The target is bacterial holo-[acyl-carrier-protein] synthase, the enzyme that attaches phosphopantetheine to acyl carrier protein. Its site is a largely helical surface, with a hydrophobic patch bordered by charged residues, a strand and a loop.

Target sequence: MIIGIGTDIIEIERVQRSLDKGDKFQNLVYHPDEIKICENNSNTVSSYSGRFAAKEAFLKALGTGWSGNMKISEIIIKNDSKGKPYIEVEGEVRNIVNQMDVRNIHLSISHSKMYATAFVILEK

Starting nanobody: EVQLVESGGGLVQPGGSLRLSCAASGFDFDFYAMSWVRQAPGKGLEWVAVIDDRGFLIHYVDSVKGRFTISRDNAKKSLYLQMNSLRAEDTAVYYCARHDYFIGANYGEGIDVRGQGTLVTVSS

Predicted complex (target, then binder):
Amino acid sequence: MIIGIGTDIIEIERVQRSLDKGDKFQNLVYHPDEIKICENNSNTVSSYSGRFAAKEAFLKALGTGWSGNMKISEIIIKNDSKGKPYIEVEGEVRNIVNQMDVRNIHLSISHSKMYATAFVILEK
Amino acid sequence: EVQLVESGGGLVQPGGSLRLSCAASGFDFDFYAMSWVRQAPGKGLEWVAVIDDRGFLIHYVDSVKGRFTISRDNAKKSLYLQMNSLRAEDTAVYYCARHDYFIGANYGEGIDVRGQGTLVTVSS
Repeated sequence: MIIGIGTDIIEIERVQRSLDKGDKFQNLVYHPDEIKICENNSNTVSSYSGRFAAKEAFLKALGTGWSGNMKISEIIIKNDSKGKPYIEVEGEVRNIVNQMDVRNIHLSISHSKMYATAFVILEK
Repeated sequence: EVQLVESGGGLVQPGGSLRLSCAASGFDFDFYAMSWVRQAPGKGLEWVAVIDDRGFLIHYVDSVKGRFTISRDNAKKSLYLQMNSLRAEDTAVYYCARHDYFIGANYGEGIDVRGQGTLVTVSS
């Protein structure tokens, strides 16, 4: 049963401007594993932007917004063996996901030159 | 030339309401996350609420959750705090604050500019 749907679109330039200010933004928003993957990507800022859009789409699908002791870095975009992105959660975000009995999290990410977008579906 | 000017403070009875406003100038307001912080008499600064650049990611300190609402109007370059069900312990100077990035740091980290404040007194 679908219990939430979320989508987001982000200007890649906004993410670029934040990355240009130093390392603090990456460490605040992204899990270390995500930073490693993004920094090894030939299109680094697009990689960060797609993951940011995915995190926001996930929060919209969850319907809580920013709540409790959640950290946005606890929403982790990983890739499977075929390169397909998926979401893992930890910490307070995992607690909330478990409380809502979310069993499946579906993710899709798309990019253009100037924008990244993501779509998330939550199923129980 | 970055300026944040708070207004709307005053004297109010317990259980009452106030709406604080903050006028921003001298910077690209739409790019930055914004917060309200407060300082009670004889105490240090306490972060109250944060809102991201687009008004989607919002978080409150537990003591005000359900009573206060942060909002922003990017066309008017303005930040707001609607304070309902006010209590004596809400008495403080309230400051409008800008963050380093378009998304707020967890629990008010990353504040780089603060206004002069507006005094809120909740007294019988």

All structures and binding effects described here came from computational prediction, not from experiment. Numbering runs sequentially along each chain, without an antibody scheme. Each mutant was made from and compared with the template, meaning the best design so far.

At the start, the binder's CDR1 lay against target R14 and R17, CDR2 spanned target D8, E56 and the W66 loop, and CDR3 covered target F25, L28 and F52.

The CDR2 pair F56K and L57Y was predicted to impair binding. Binder F56 had rested on target L59 and K60, and binder L57 on target W66. The mutant could not be placed reliably, so repulsion between the new lysine and target K60 is only a possible cause.

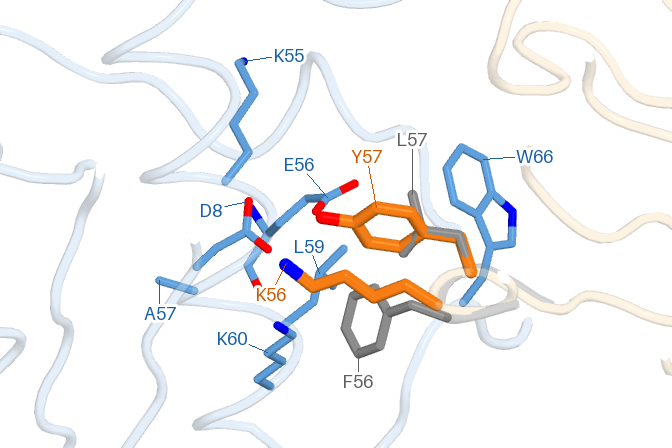
F56K and L57Y overlaid on the template's pose near target L59, K60 and W66, with old side chains gray, new ones orange and target residues blue. Dashes in these pictures mark polar contacts in a single prediction; the text follows the consensus of the predictions, so the two can differ.

Y101F, in CDR3, gave stronger predicted binding and became the template. The ring kept its contacts with target S18, K21 and F25 and added K24. Losing the hydroxyl may have suited a surface formed by an aromatic ring and the hydrocarbon stems of lysines.

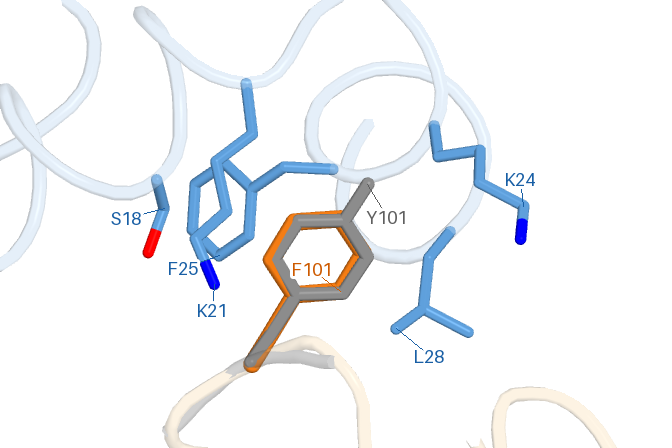
Y101F among target S18, K21, K24 and F25.

With H59D and F101I, predicted binding was much weaker, and no dependable pose emerged. Binder H59 had lain along target W66 to G68, hydrogen bonding to the G68 backbone. Isoleucine may have been a poor substitute for the flat ring at binder 101, though neither mutation was tested alone.

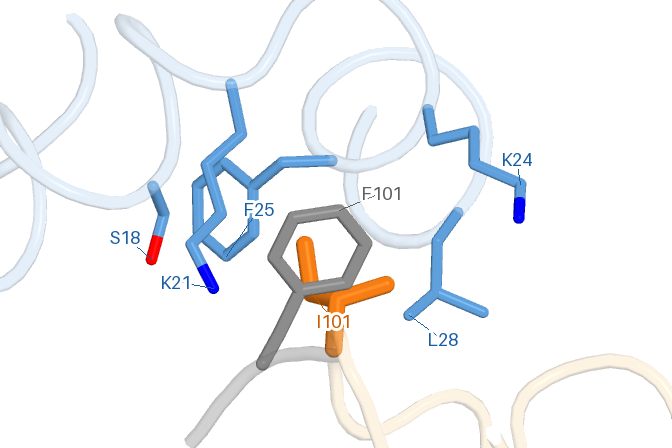
F101I overlaid on the template's pose beside target K21, K24 and F25.

I58V, in CDR2, was predicted to impair binding. Isoleucine had only grazed target W66, and valine made no lasting contact. Other contacts shifted, with binder L57 replacing F56 against target E56, which suggests an indirect effect on the loop's position.

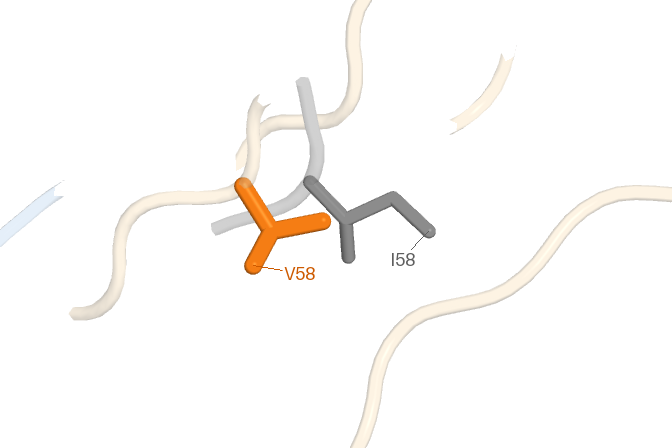
I58V, with no target residue near enough to draw.

Combining D30W and F31N in CDR1 made predicted binding far weaker. The backbone of binder D30 had hydrogen bonded to target R14, while binder F31 lay against target R14 and R17. Added bulk or the lost ring could have been responsible, but the mutant's pose was too uncertain to tell.

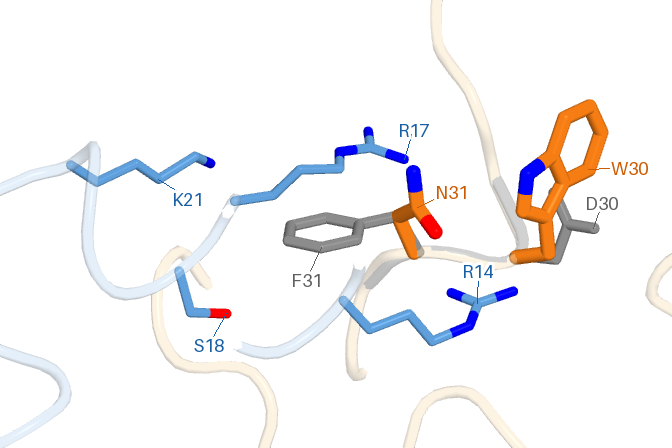
D30W and F31N overlaid on the template's pose near target R14 and R17.

F31D with H59D left predicted binding about the same, and the template was kept. Binder D31 formed salt bridges with target R14 and R17, while binder D28 lost its bridge to R17. Binder D59 preserved the hydrogen bond to the target G68 backbone. Gains and losses may have cancelled.

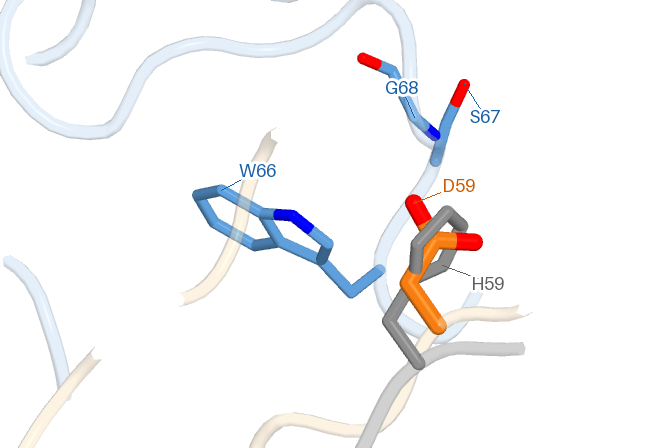
H59D beside target W66, S67 and G68.

Predicted binding was weaker with I103L in CDR3. Isoleucine had lightly brushed target L28, V29 and F52, whereas leucine settled against target V29, F52 and I72. This apparently fuller packing did not explain the result.

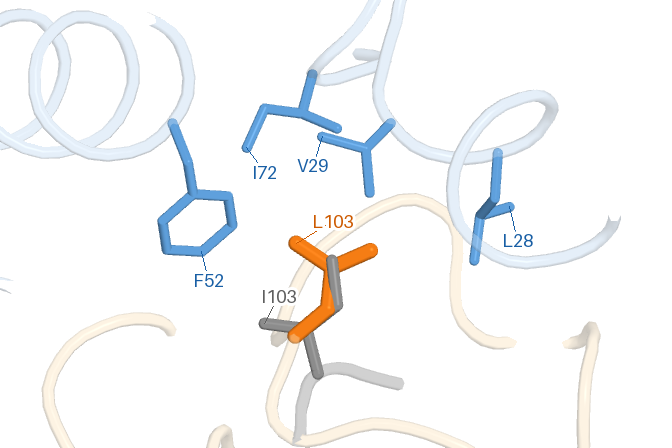
I103L among target L28, V29, F52 and I72.

R54N and F56M together were predicted to impair binding severely. Binder R54 had formed salt bridges with target D8 and E56 and a hydrogen bond to the I9 backbone, while binder F56 leaned on target E56 and K60. No trustworthy pose remained. Asparagine lacks arginine's charge and reach, a plausible cause, although the lost ring may also have mattered.

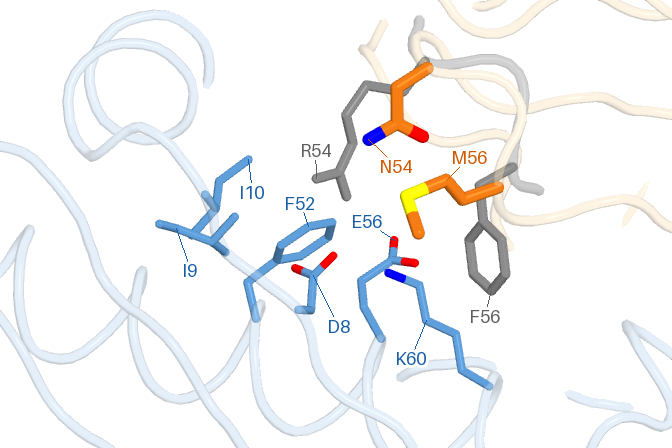
R54N and F56M near target D8, I9, E56 and K60.

The CDR3 mutations D100E and F102L were predicted to improve binding, and both were carried forward. Glutamate retained the salt bridge to target K24 and the backbone hydrogen bond to target K21. Leucine stayed on target F25 and F52 but gave up the ring's contacts with R14 and V15. Either a longer acid or a smaller hydrophobic group may have fitted more comfortably.

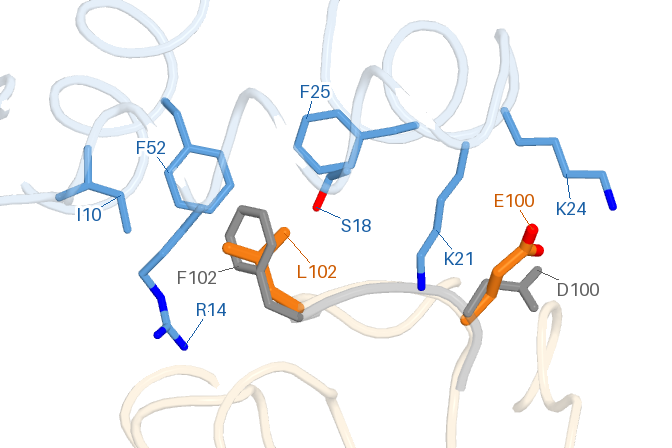
D100E and F102L with target R14, K21, K24, F25 and F52.

D52N with H59Y strengthened predicted binding and gave the next template. Binder D52 had sat close to the like charge of target E56, and the neutral asparagine only skimmed it, although binder D53 now lay near that acid. Tyrosine rested on target W66 and G68 without histidine's hydrogen bonds to their backbone. Reduced repulsion and aromatic packing are both plausible contributors.

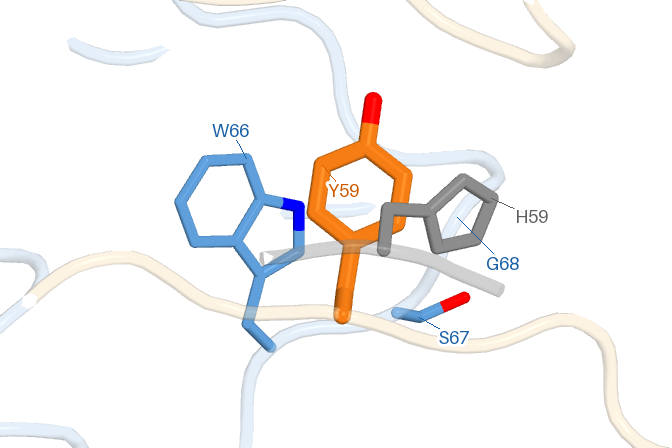
H59Y beside target W66, S67 and G68.

The mutant carrying F56Y and E100Y had far weaker predicted binding. Binder Y56 gained hydrogen bonds to target D8 and E56, but binder Y100 lost the salt bridge to target K24 and the backbone bond to K21. Binder Y107 also lost its hydrogen bond to target N69. These CDR3 losses may have outweighed the new bonds.

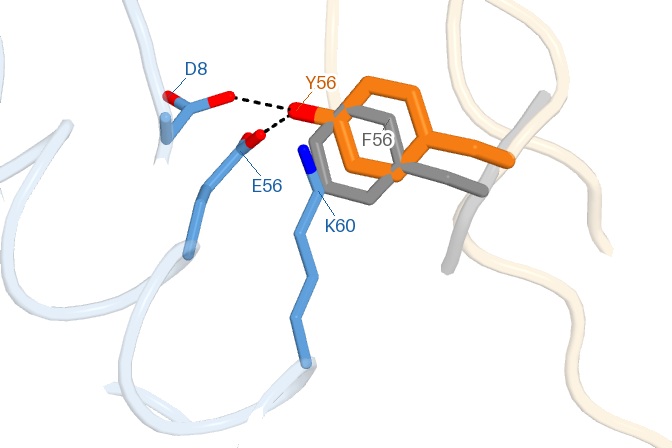
F56Y near target D8, E56 and K60.

L57T plus Y59D was predicted to impair binding. Threonine exchanged leucine's packing against target E56 and L59 for a hydrogen bond to E56 and contact with W66. Aspartate stayed on target W66 and bonded to the G68 backbone. The polar contacts apparently did not repay the loss of larger, more hydrophobic side chains.

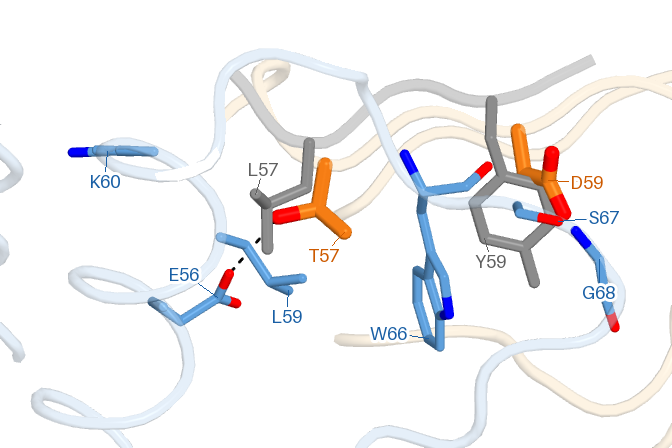
L57T and Y59D with target E56, L59, W66 and G68.

F31D alone made predicted binding much weaker. As before, aspartate replaced ring packing with salt bridges to target R14 and R17, and binder D28 lost its bridge to R17. The same exchange had been tolerated alongside H59D on an earlier template, so its cost seemed to depend on the surrounding sequence, for reasons the contacts did not reveal.

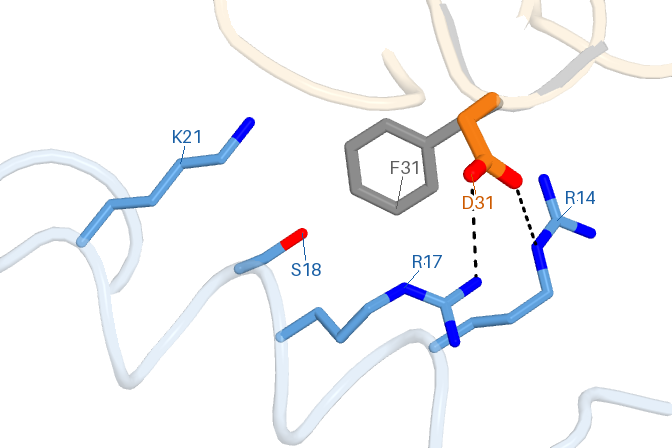
F31D beside target R14 and R17.

N52S and I58L, both in CDR2, were predicted to impair binding sharply. Serine lost asparagine's faint contact with target E56, and leucine, like isoleucine, only grazed target W66. Elsewhere, binder F56 came off target E56 and binder Y107 lost its hold on target N69. The mutated positions may therefore help to shape the binding surface.

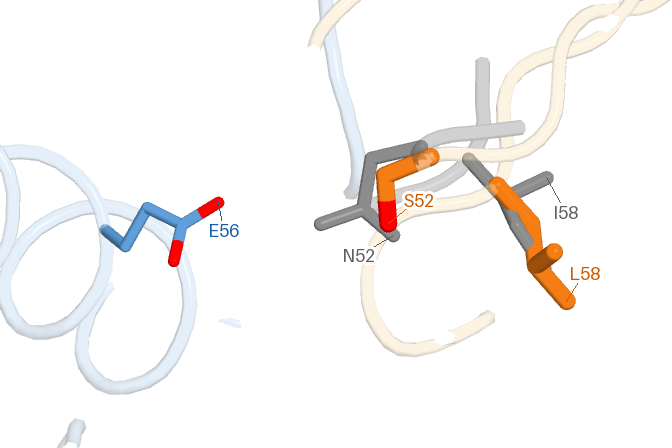
N52S and I58L near target E56.

Predicted binding weakened with L57R and Y59D. Binder R57 stayed against target L59 and formed a salt bridge with target E56, but binder R54 lost its own bridge to that acid, suggesting competition. Binder D59 touched target W66 without tyrosine's contact to G68, and the hydrogen bond from binder Y107 to target N69 disappeared.

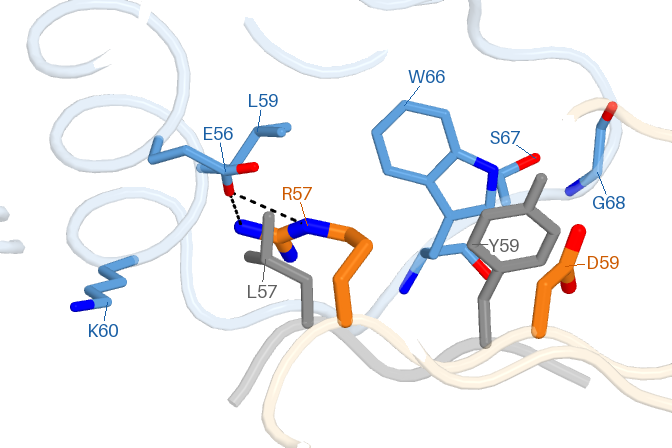
L57R and Y59D with target E56, L59, W66 and G68.

Y59L left predicted binding essentially unchanged and was not adopted. Leucine covered target W66 and G68, as tyrosine had, and added S67, while binder A105 and Y107 lost some packing. An aromatic ring thus seemed unnecessary here.

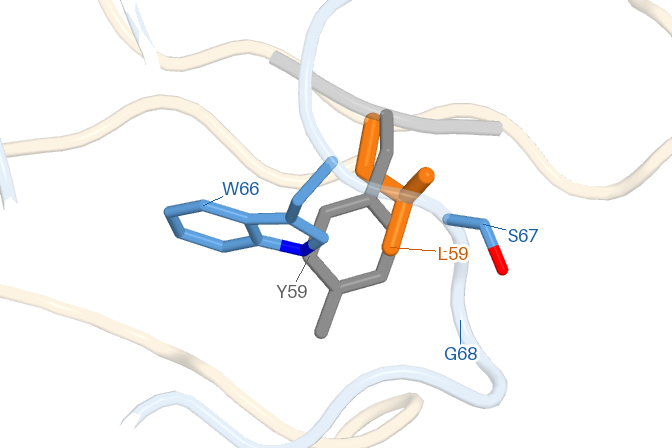
Y59L beside target W66, S67 and G68.

The best design overall carried D52N, H59Y, D100E, Y101F and F102L. Its interface was modelled with confidence, and its predicted binding was far stronger than the starting nanobody's.

Final sequence: EVQLVESGGGLVQPGGSLRLSCAASGFDFDFYAMSWVRQAPGKGLEWVAVINDRGFLIYYVDSVKGRFTISRDNAKKSLYLQMNSLRAEDTAVYYCARHEFLIGANYGEGIDVRGQGTLVTVSS

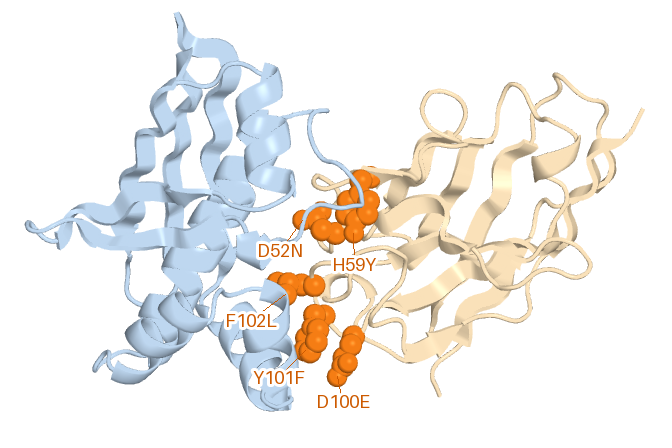
The final complex, with the target pale blue, the binder pale orange and side chains that differ from the start as orange spheres.

Against this target, the predictions favored a hydrophobic CDR3, with binder F101, L102 and I103 covering the surface around target F25 and F52. Phenylalanine was preferred to tyrosine at 101, and isoleucine to leucine at 103. Around this core, the favored design paired binder D28, D53 and E100 with target R17, R14 and K24 respectively, binder R54 with target D8 and E56, and binder Y107 with target N69. It also had a ring at binder 31, neutral asparagine at 52, hydrophobic residues at 56 and 57, and tyrosine at 59, where leucine did about as well. Several of these preferences rested only on paired mutations.

The predictions argued against replacing binder I58, despite its slight contact, and against mutants that gave up the charge at binder 54 or 100. Trading packing for new polar contacts brought no predicted gain, including when a new salt bridge merely displaced an existing one.